The target is a NUDIX domain-containing protein from Holdemania, possibly a single domain of it. The site spans several strands, the loops around them and a helical patch, and the binder is a 65-residue minibinder. All structures and binding effects described here are computed, not measured in a laboratory.

Target sequence: MEMWDCYTWDRQKLDHQHPRGVPLAQGEYHLVVEIWTVNRRGEILLTQRHPDKPYGCLWEMSGGSVLAGETSREGASRELREEVGLMCPPEDLVYIGTVVRGWSIVDLYRFDHDFDVAALTLQPEEVVAARSVTREEFLTLASQKQIVPHVSLEFQLYEKKILSRNSQ

Starting binder sequence: MLSFEEQFDKYFEAYKEFEGNENATEDDFHAFLYLGSQADFIEFMEFTADKLDFDFYDFEERLFY

Predicted starting complex, target first:
Amino acid sequence: MEMWDCYTWDRQKLDHQHPRGVPLAQGEYHLVVEIWTVNRRGEILLTQRHPDKPYGCLWEMSGGSVLAGETSREGASRELREEVGLMCPPEDLVYIGTVVRGWSIVDLYRFDHDFDVAALTLQPEEVVAARSVTREEFLTLASQKQIVPHVSLEFQLYEKKILSRNSQ
Amino acid sequence: MLSFEEQFDKYFEAYKEFEGNENATEDDFHAFLYLGSQADFIEFMEFTADKLDFDFYDFEERLFY
């Protein structure tokens, strides 16, 4: 059974854990992570959702829920490994922001990594394809409604931070 | 049981009523889902609880993950 640590809205960890699929108590949140993997050419790694999932066949970044006992960065590292087979030390993640919505505290990260799409190991139950896209290709896919809607909104809000790899 | 797409359509229609805006778009509803506070979601969940046969908490969880 997948278990989550519970938090207040301002990120204070509570003394109890919560099973996935059961409503969180009012005033309680769990951590979620989203990771924008970007190569040295400014291209973004996108993954295609399994057709049986909500927004099936649409494209998104990597992400998921942080498990009980994990830090946010540890959860992000695990999600990258599980979904696309990338090994990311938690300290290599670049924090770009947090969105608090519903029952989730969502941490946004950038992973600066020169991935090879052909070499990825995709999780077959979650991801059916991967691709590398430029900023302009991303915007074209978004205009064609081929990007998961919240991913399009997030890119619109955070694209400067997502695409700032060479600023370090 | 309704498909996710059918559930989405039902929640989107409820959202228009909840906001009092028949001209609300799916993009408006997606923005609500992306940025809505817990209080907003609880209020919307209570609004829909006796109108729909499925649970908004469960729908929201599956929508993102």
């Amino acid at each position: 059974m997948e278990m989550w640590d519970c938090y207040t809205w301002d990120r204070q960890k509570l003394d109890h854990q919560h099973p996935r699929g059961v409503p969180l108590a009012q005033g309680e949140y769990h951590l979620v992570v989203e990771i924008w993997t970007v190569n040295r050419r400014g291209e973004i790694l996108l993954t295609q959702r399994h057709p049986d999932k909500p927004y099936g066949c649409l494209w998104e970044m990597s992400g998921g829920s942080v498990l009980a006992g994990e830090t946010s960065r540890e959860g992000a590292s695990r999600e990258l490994r599980e979904e696309v087979g990338l090994m990311c030390p938690p300290e290599d993640l670049v924090y770009i922001g947090t969105v608090v919505r519903g029952w989730s505290i969502v941490d946004l990260y950038r992973f600066d990594h020169d991935f090879d799409v052909a070499a990825l190991t995709l999780q077959p139950e979650e991801v059916v394809a991967a691709r590398s896209v430029t900023r302009e290709e991303f915007l074209t896919l978004a205009s064609q409604k081929q990007i998961v809607p919240h991913v399009s909104l997030e890119f619109q809000l955070y694209e400067k931070k997502i695409l700032s790899r060479n600023s370090q | 049981m309704l498909s996710f797409e059918e559930q989405f359509d039902k929640y989107f229609e409820a959202y228009k009523e909840f906001e009092g805006n028949e001209n609300a778009t799916e993009d408006d509803f997606h923005a609500f889902l992306y940025l809505g506070s817990q209080a907003d979601f609880i209020e919307f969940m209570e609004f829909t609880a006796d109108k729909l046969d499925f649970d908004f908490y469960d729908f929201e969880e599956r929508l993102f993950y």

## Design 1

The changes are L33→M/Y34→F/E60→R. In binder helix 2, L33 grazes target R101, while Y34 lies against R101, H150, L153 and E154 and hydrogen-bonds to E154. E60, in helix 4, brushes target W103. The combination is predicted to be neutral, so the start remains the best design so far. F34 loses E154 and R60 sits near the like-charged R101, but new packing by binder L35, Q38 and Y57 may compensate.

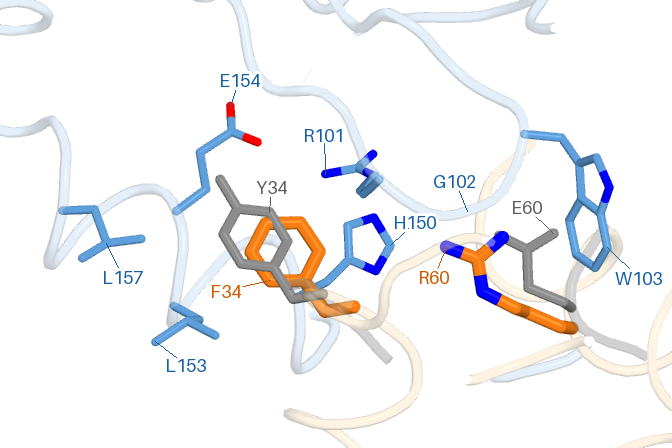
Y34→F and E60→R near target R101, W103 and E154, with old side chains gray, new ones orange and target residues blue. In every panel, a dashed line is a polar contact in that particular model; a bond that most other predictions lack is treated as absent in the text.

## Design 2

Y34→P/S37→K/F41→L replaces that same tyrosine, a loop serine skimming target G102, and a helix 3 ring resting on target G102 and W103. Binding is predicted to be far weaker. No reliable bound arrangement emerges. Proline removes the ring and may distort helix 2, though its effect is not isolated.

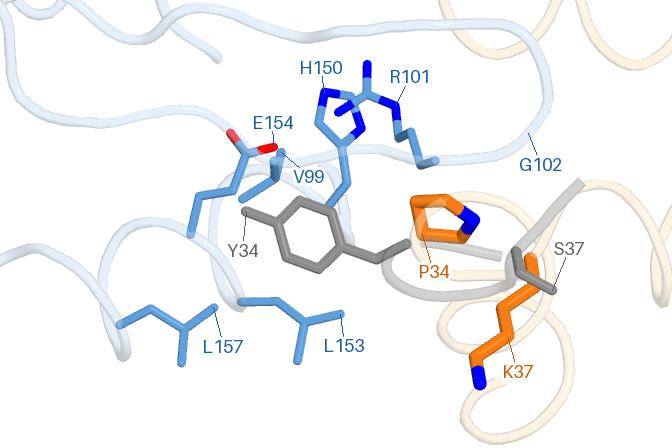
Y34→P and S37→K near target R101, G102 and H150.

## Design 3

Y34→F/L35→R/F41→H alters both rings again, along with a helix 2 leucine that grazes target R101. This design comes out behind in the prediction. F34 touches only target P149 and H150, R35 reaches L153, and H41 keeps the old contacts. Since F34 was tolerated in design 1, its missing hydroxyl is unlikely to be the whole explanation.

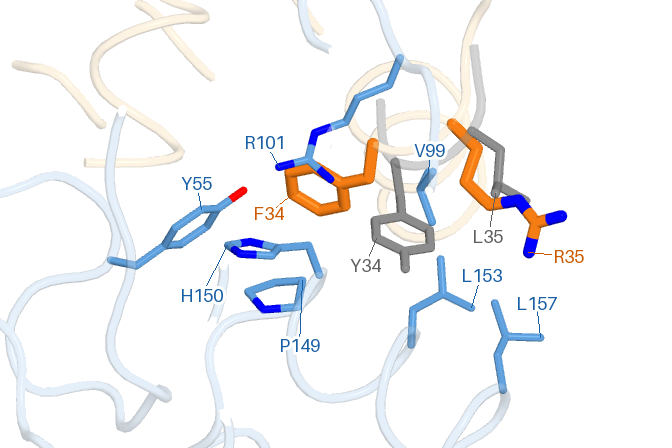
Y34→F and L35→R near target P149, H150 and L153.

## Design 4

In S37→A/F64→V/Y65→R, S37 skims target G102 and the others form the binder's tail: F64 rests on target R101 and H150, and Y65 covers V32 and G64 while hydrogen-bonding to R101. The set is computed to be strongly unfavorable. V64 moves onto V32, and R65 forms salt bridges with target E60 and E83 but approaches the positive R49. Charge pairing apparently cannot replace the two rings.

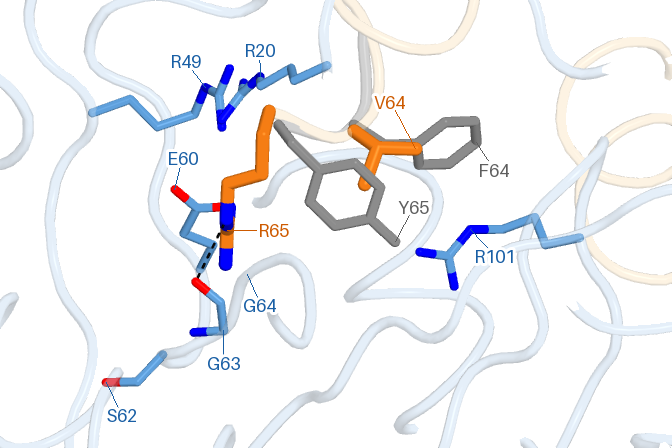
F64→V and Y65→R near target R49, E60 and R101.

## Design 5

F4→I/Y34→F/F41→Y pairs a helix 1 change, where F4 meets target P54, with changes to the rings facing target H150 and W103. It is predicted to weaken binding. I4 and Y41 keep their partners, but F34 retains only H150. Poorer seating of this ring may contribute, as in design 3.

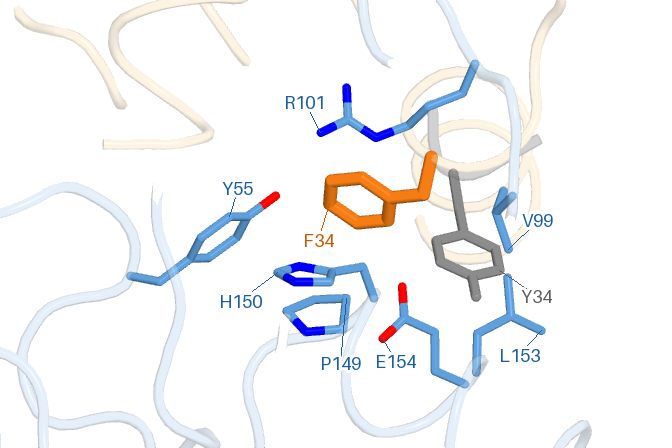
Y34→F near target H150, L153 and E154.

## Design 6

E61→K/F64→Y/Y65→H changes a helix 4 glutamate, salt-bridged to target R20, and both tail rings beside target R101. Predicted binding stays about level, and the start is kept. K61 has no lasting partner, Y64 preserves the packing, and the H65 backbone hydrogen-bonds to target R49. A new salt bridge from binder E60 to R101 may offset the losses.

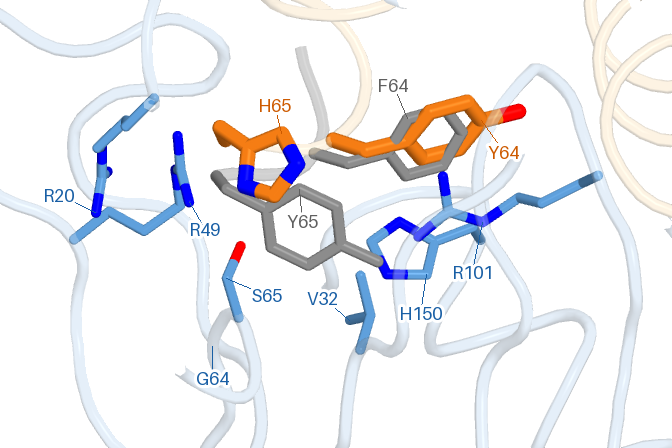
F64→Y and Y65→H near target R49, R101 and H150.

## Design 7

L33→V/E61→F/L63→A involves light contact with target R101, the salt bridge to R20, and a helix 4 leucine lying on target Y55. The design is predicted to bind much more weakly. None of the new residues holds a contact, and the binder shifts, losing the backbone hydrogen bond from its G36 to target G102. Design 6 tolerated losing the R20 bridge, making the shortened L63 a plausible contributor.

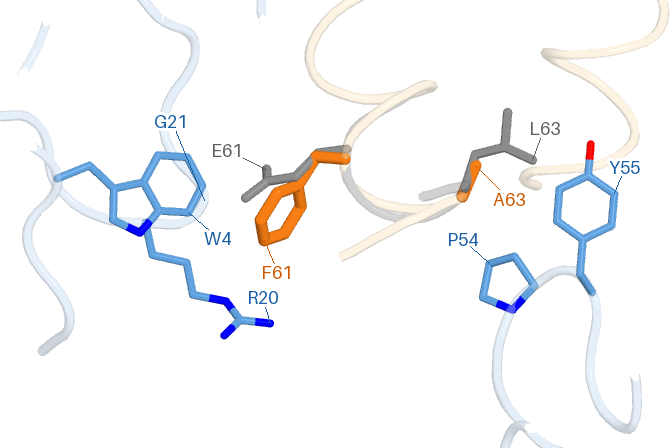
E61→F and L63→A near target R20 and Y55.

## Design 8

Y57→A/E60→M/L63→D lies entirely in helix 4. Y57 packs against target V22, P23 and W103 and hydrogen-bonds to the V22 and L24 backbone; E60 brushes W103, and L63 meets Y55. The changes are predicted to be deleterious. A57 hardly reaches W103, M60 makes no stable contact, and D63 stays against Y55. Lost nonpolar surface at 57 and 63 is a likely cost.

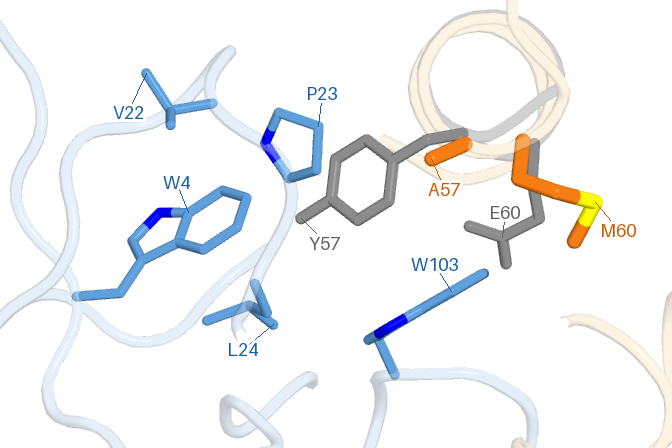
Y57→A and E60→M near target V22, P23 and W103.

## Design 9

F8→E/Y34→H/Q38→I replaces a helix 1 ring grazing target Y55, the tyrosine beside target H150, and a helix 3 glutamine. That glutamine hydrogen-bonds to the target backbone at G27, E28 and G102 and packs against Y29 and W103. The design falls far behind in the prediction. It finds no dependable placement. Isoleucine cannot make glutamine's side-chain hydrogen bonds, though the other changes may also matter.

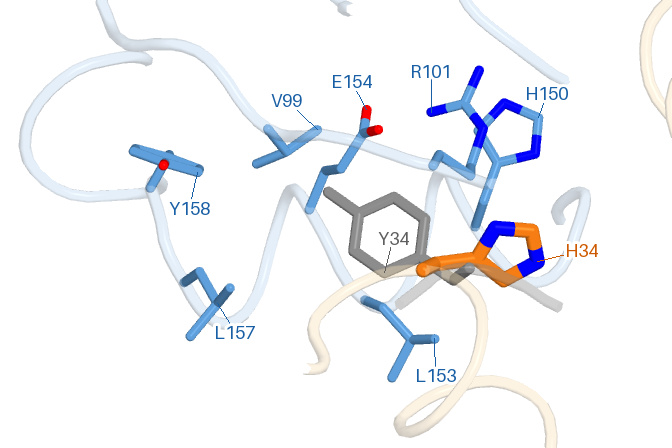
Y34→H near target H150, L153 and E154.

## Design 10

In H30→N/A31→V/F64→Y, helix 2 residue H30 hydrogen-bonds to target Y55 and touches P149, A31 just reaches target L153, and F64 rests on R101 and H150. The design is predicted to bind more tightly and becomes the best design so far, carrying all three changes forward. N30 keeps only P149, V31 packs against L153, and Y64 adds a hydrogen bond to R101. The last two probably improve the fit, although Y64 brought no net gain in design 6.

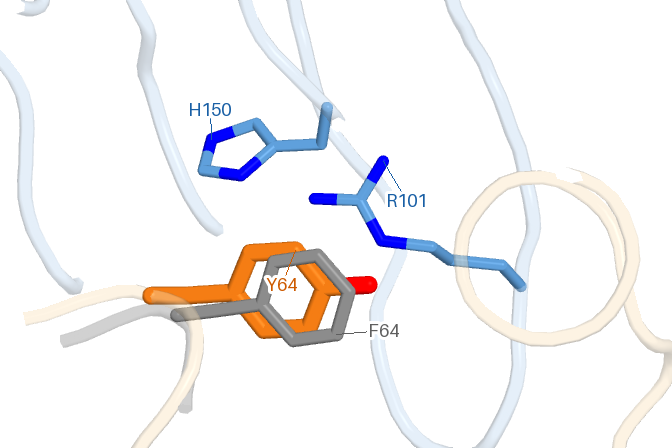
F64→Y beside target R101 and H150.

## Design 11

F8→M/Y57→M/L63→E changes the light contact with target Y55, the ring against V22, P23 and W103, and the leucine on Y55. It is predicted to weaken binding greatly. M57 keeps only W103, E63 moves to target P54, and the binder shifts, giving up contacts with G102. A charge may suit position 63 poorly, consistent with design 8.

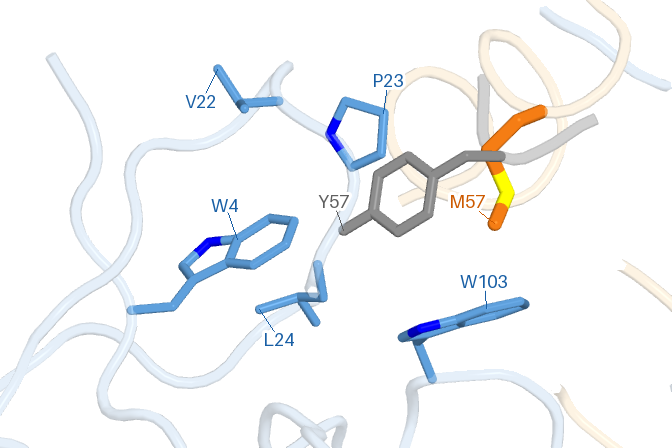
Y57→M near target V22, P23 and W103.

## Design 12

In Y11→F/M45→Q/R62→N, Y11 of helix 1 has no steady target partner, M45 of helix 3 lies on target W103, and R62 of helix 4 skims target R49 and P54. The set is computed to be favorable and is carried forward as the best design so far. The new side chains make little contact themselves, but binder E60 now packs against W103, and E61 meets target W4 and hydrogen-bonds to the G21 backbone. The benefit may be indirect, through better seating of helix 4.

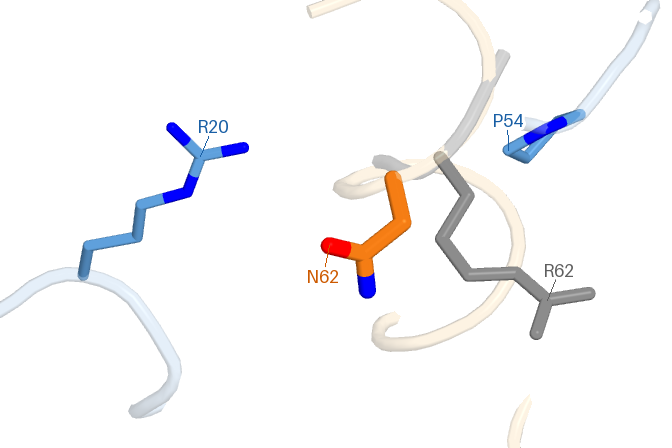
R62→N near target R20 and P54.

## Design 13

V31→W/Y57→M/D58→H changes the valine on target L153, the tyrosine along target V22 to L24, and a helix 4 aspartate grazing G21. The predicted effect is neutral, and design 12 stays. W31 extends to target L157, while M57 keeps only W103 and H58 loses contact. Extra nonpolar packing may balance the losses, and M57 alone seems unlikely to explain design 11.

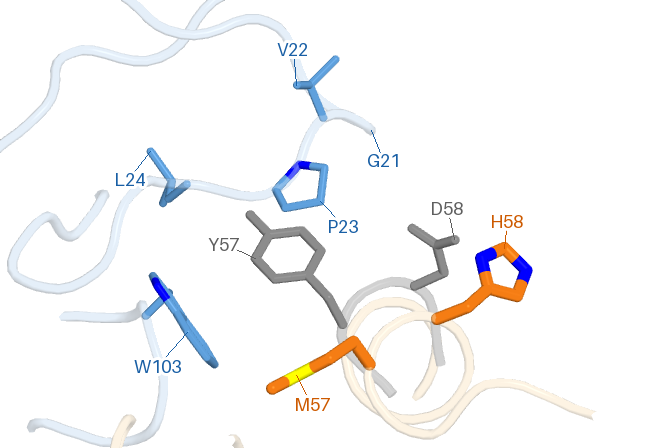
Y57→M and D58→H near target G21, P23 and W103.

## Design 14

Q38→T/F56→I/Y64→S replaces the glutamine bonded to the target backbone, a helix 4 ring on target W103, and the tail tyrosine, now against target Y55, R101, V148 and H150. The changes are predicted to be strongly deleterious. T38 hydrogen-bonds to Y29 and G102 but loses G27 and E28, while I56 and S64 make only glancing contacts. The smaller side chains probably leave the site underfilled.

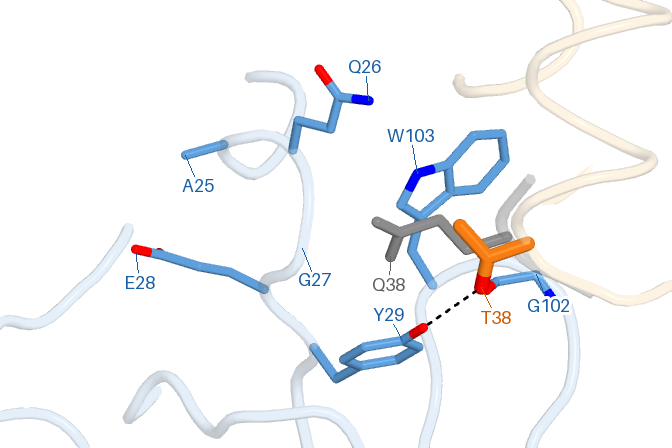
Q38→T near target G27, E28, Y29 and G102.

## Design 15

In F8→L/E60→D/E61→M, F8 grazes target Y55, E60 lies on target W103, and E61 contacts W4 and G21. The prediction is essentially unchanged, so design 12 is retained. D60 keeps W103 and forms a salt bridge with R101, and M61 packs against target W4, H30 and W103. These gains may be offset as binder Y65 loses its hydrogen bond to R101.

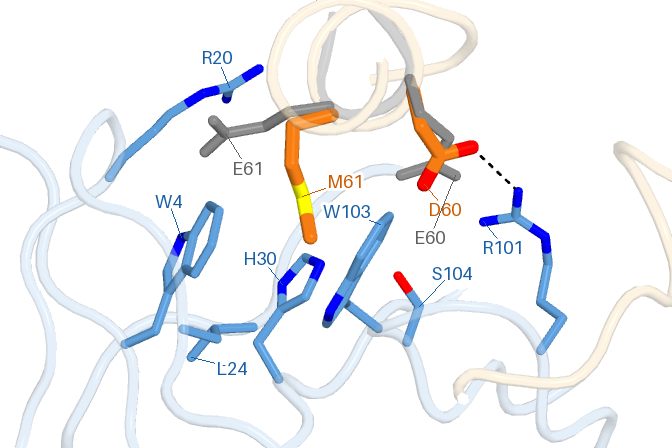
E60→D and E61→M near target W4, R101 and W103.

## Design 16

Y34→V/F41→N/E61→D shortens the residues facing target H150 and E154, G102 and W103, and W4 and G21, respectively. The design is predicted to bind more weakly. V34 keeps H150 and L153 but loses R101 and E154, N41 holds only W103, and D61 scarcely reaches the target. Reduced reach is the likely shared cost.

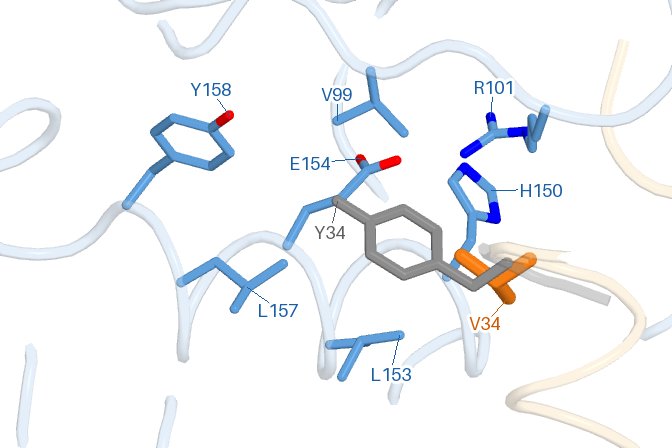
Y34→V near target R101, H150, L153 and E154.

## Design 17

V31→A/F56→H/Y65→E alters the contacts with target L153 and W103, plus the terminal tyrosine, which covers target V32, E34, G63 and G64 and hydrogen-bonds to E34 and R101. The result is computed to be highly unfavorable. A31 and H56 lose their packing, and E65 pairs with target K53 near the like-charged E126. As in design 4, a salt bridge seems a poor substitute for a ring.

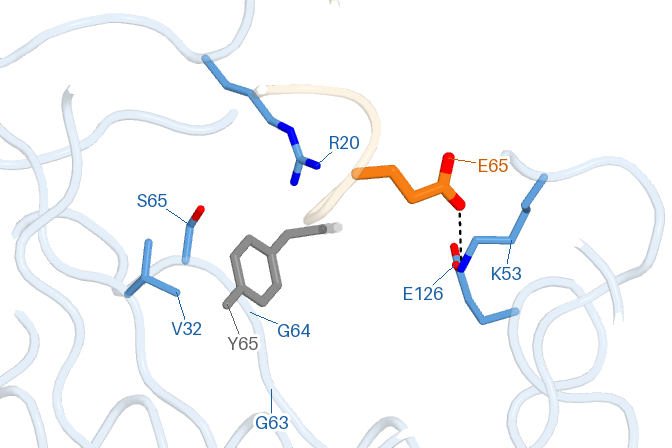
Y65→E near target V32, K53 and E126.

## Design 18

F4→I/Q38→T/Y64→S changes the ring on target P54 and Y55, the glutamine bonded to G27, E28 and G102, and the tyrosine beside R101 and H150. Predicted binding is much weaker. I4 keeps only P54, T38 again loses G27 and E28, and S64 just brushes target R49. The resemblance to design 14 implicates T38, S64 or both.

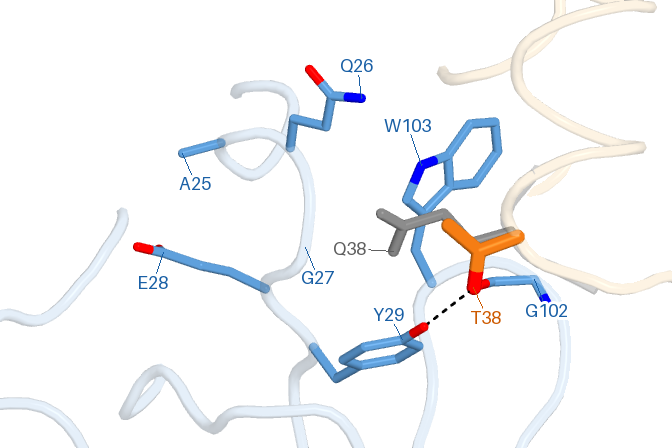
Q38→T near target G27, E28, Y29 and G102.

## What the predictions favor

The best design overall is design 12, with H30→N/A31→V/F64→Y and Y11→F/M45→Q/R62→N. It is predicted to bind far more tightly than the start, with a confidently modelled interface.

Final binder sequence: MLSFEEQFDKFFEAYKEFEGNENATEDDFNVFLYLGSQADFIEFQEFTADKLDFDFYDFEENLYY

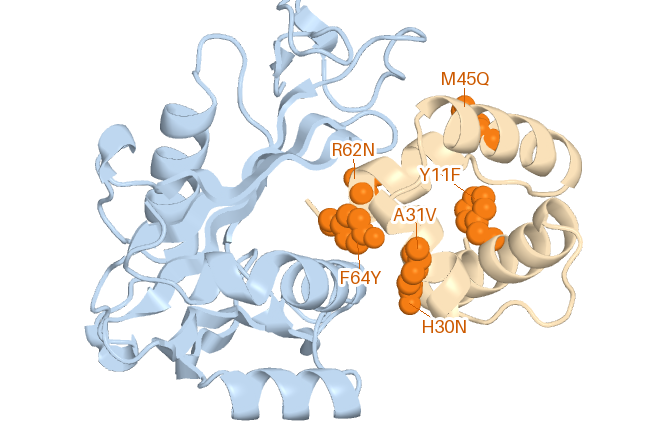
The final complex, with the target pale blue, the binder pale orange and side chains that differ from the start as orange spheres.

The predictions favor aromatic side chains around target R101, W103 and H150. Binder Y34 spans R101 and the helical patch, F41 and F56 lie on W103, and Y64 and Y65 combine broad packing with hydrogen bonds. Position 38 appears to need glutamine's reach to the target backbone, beside the G36 backbone bond to G102. Nonpolar side chains suit position 31, against target L153, and position 63, against target Y55.

Binder positions 57, 60 and 61 allow some variation. The combinations to avoid shrink Y34 or Y64, remove Q38 or F41, shorten or charge L63, or put arginine or glutamate at 65. Because changes always came in groups, these preferences remain inferences about individual positions.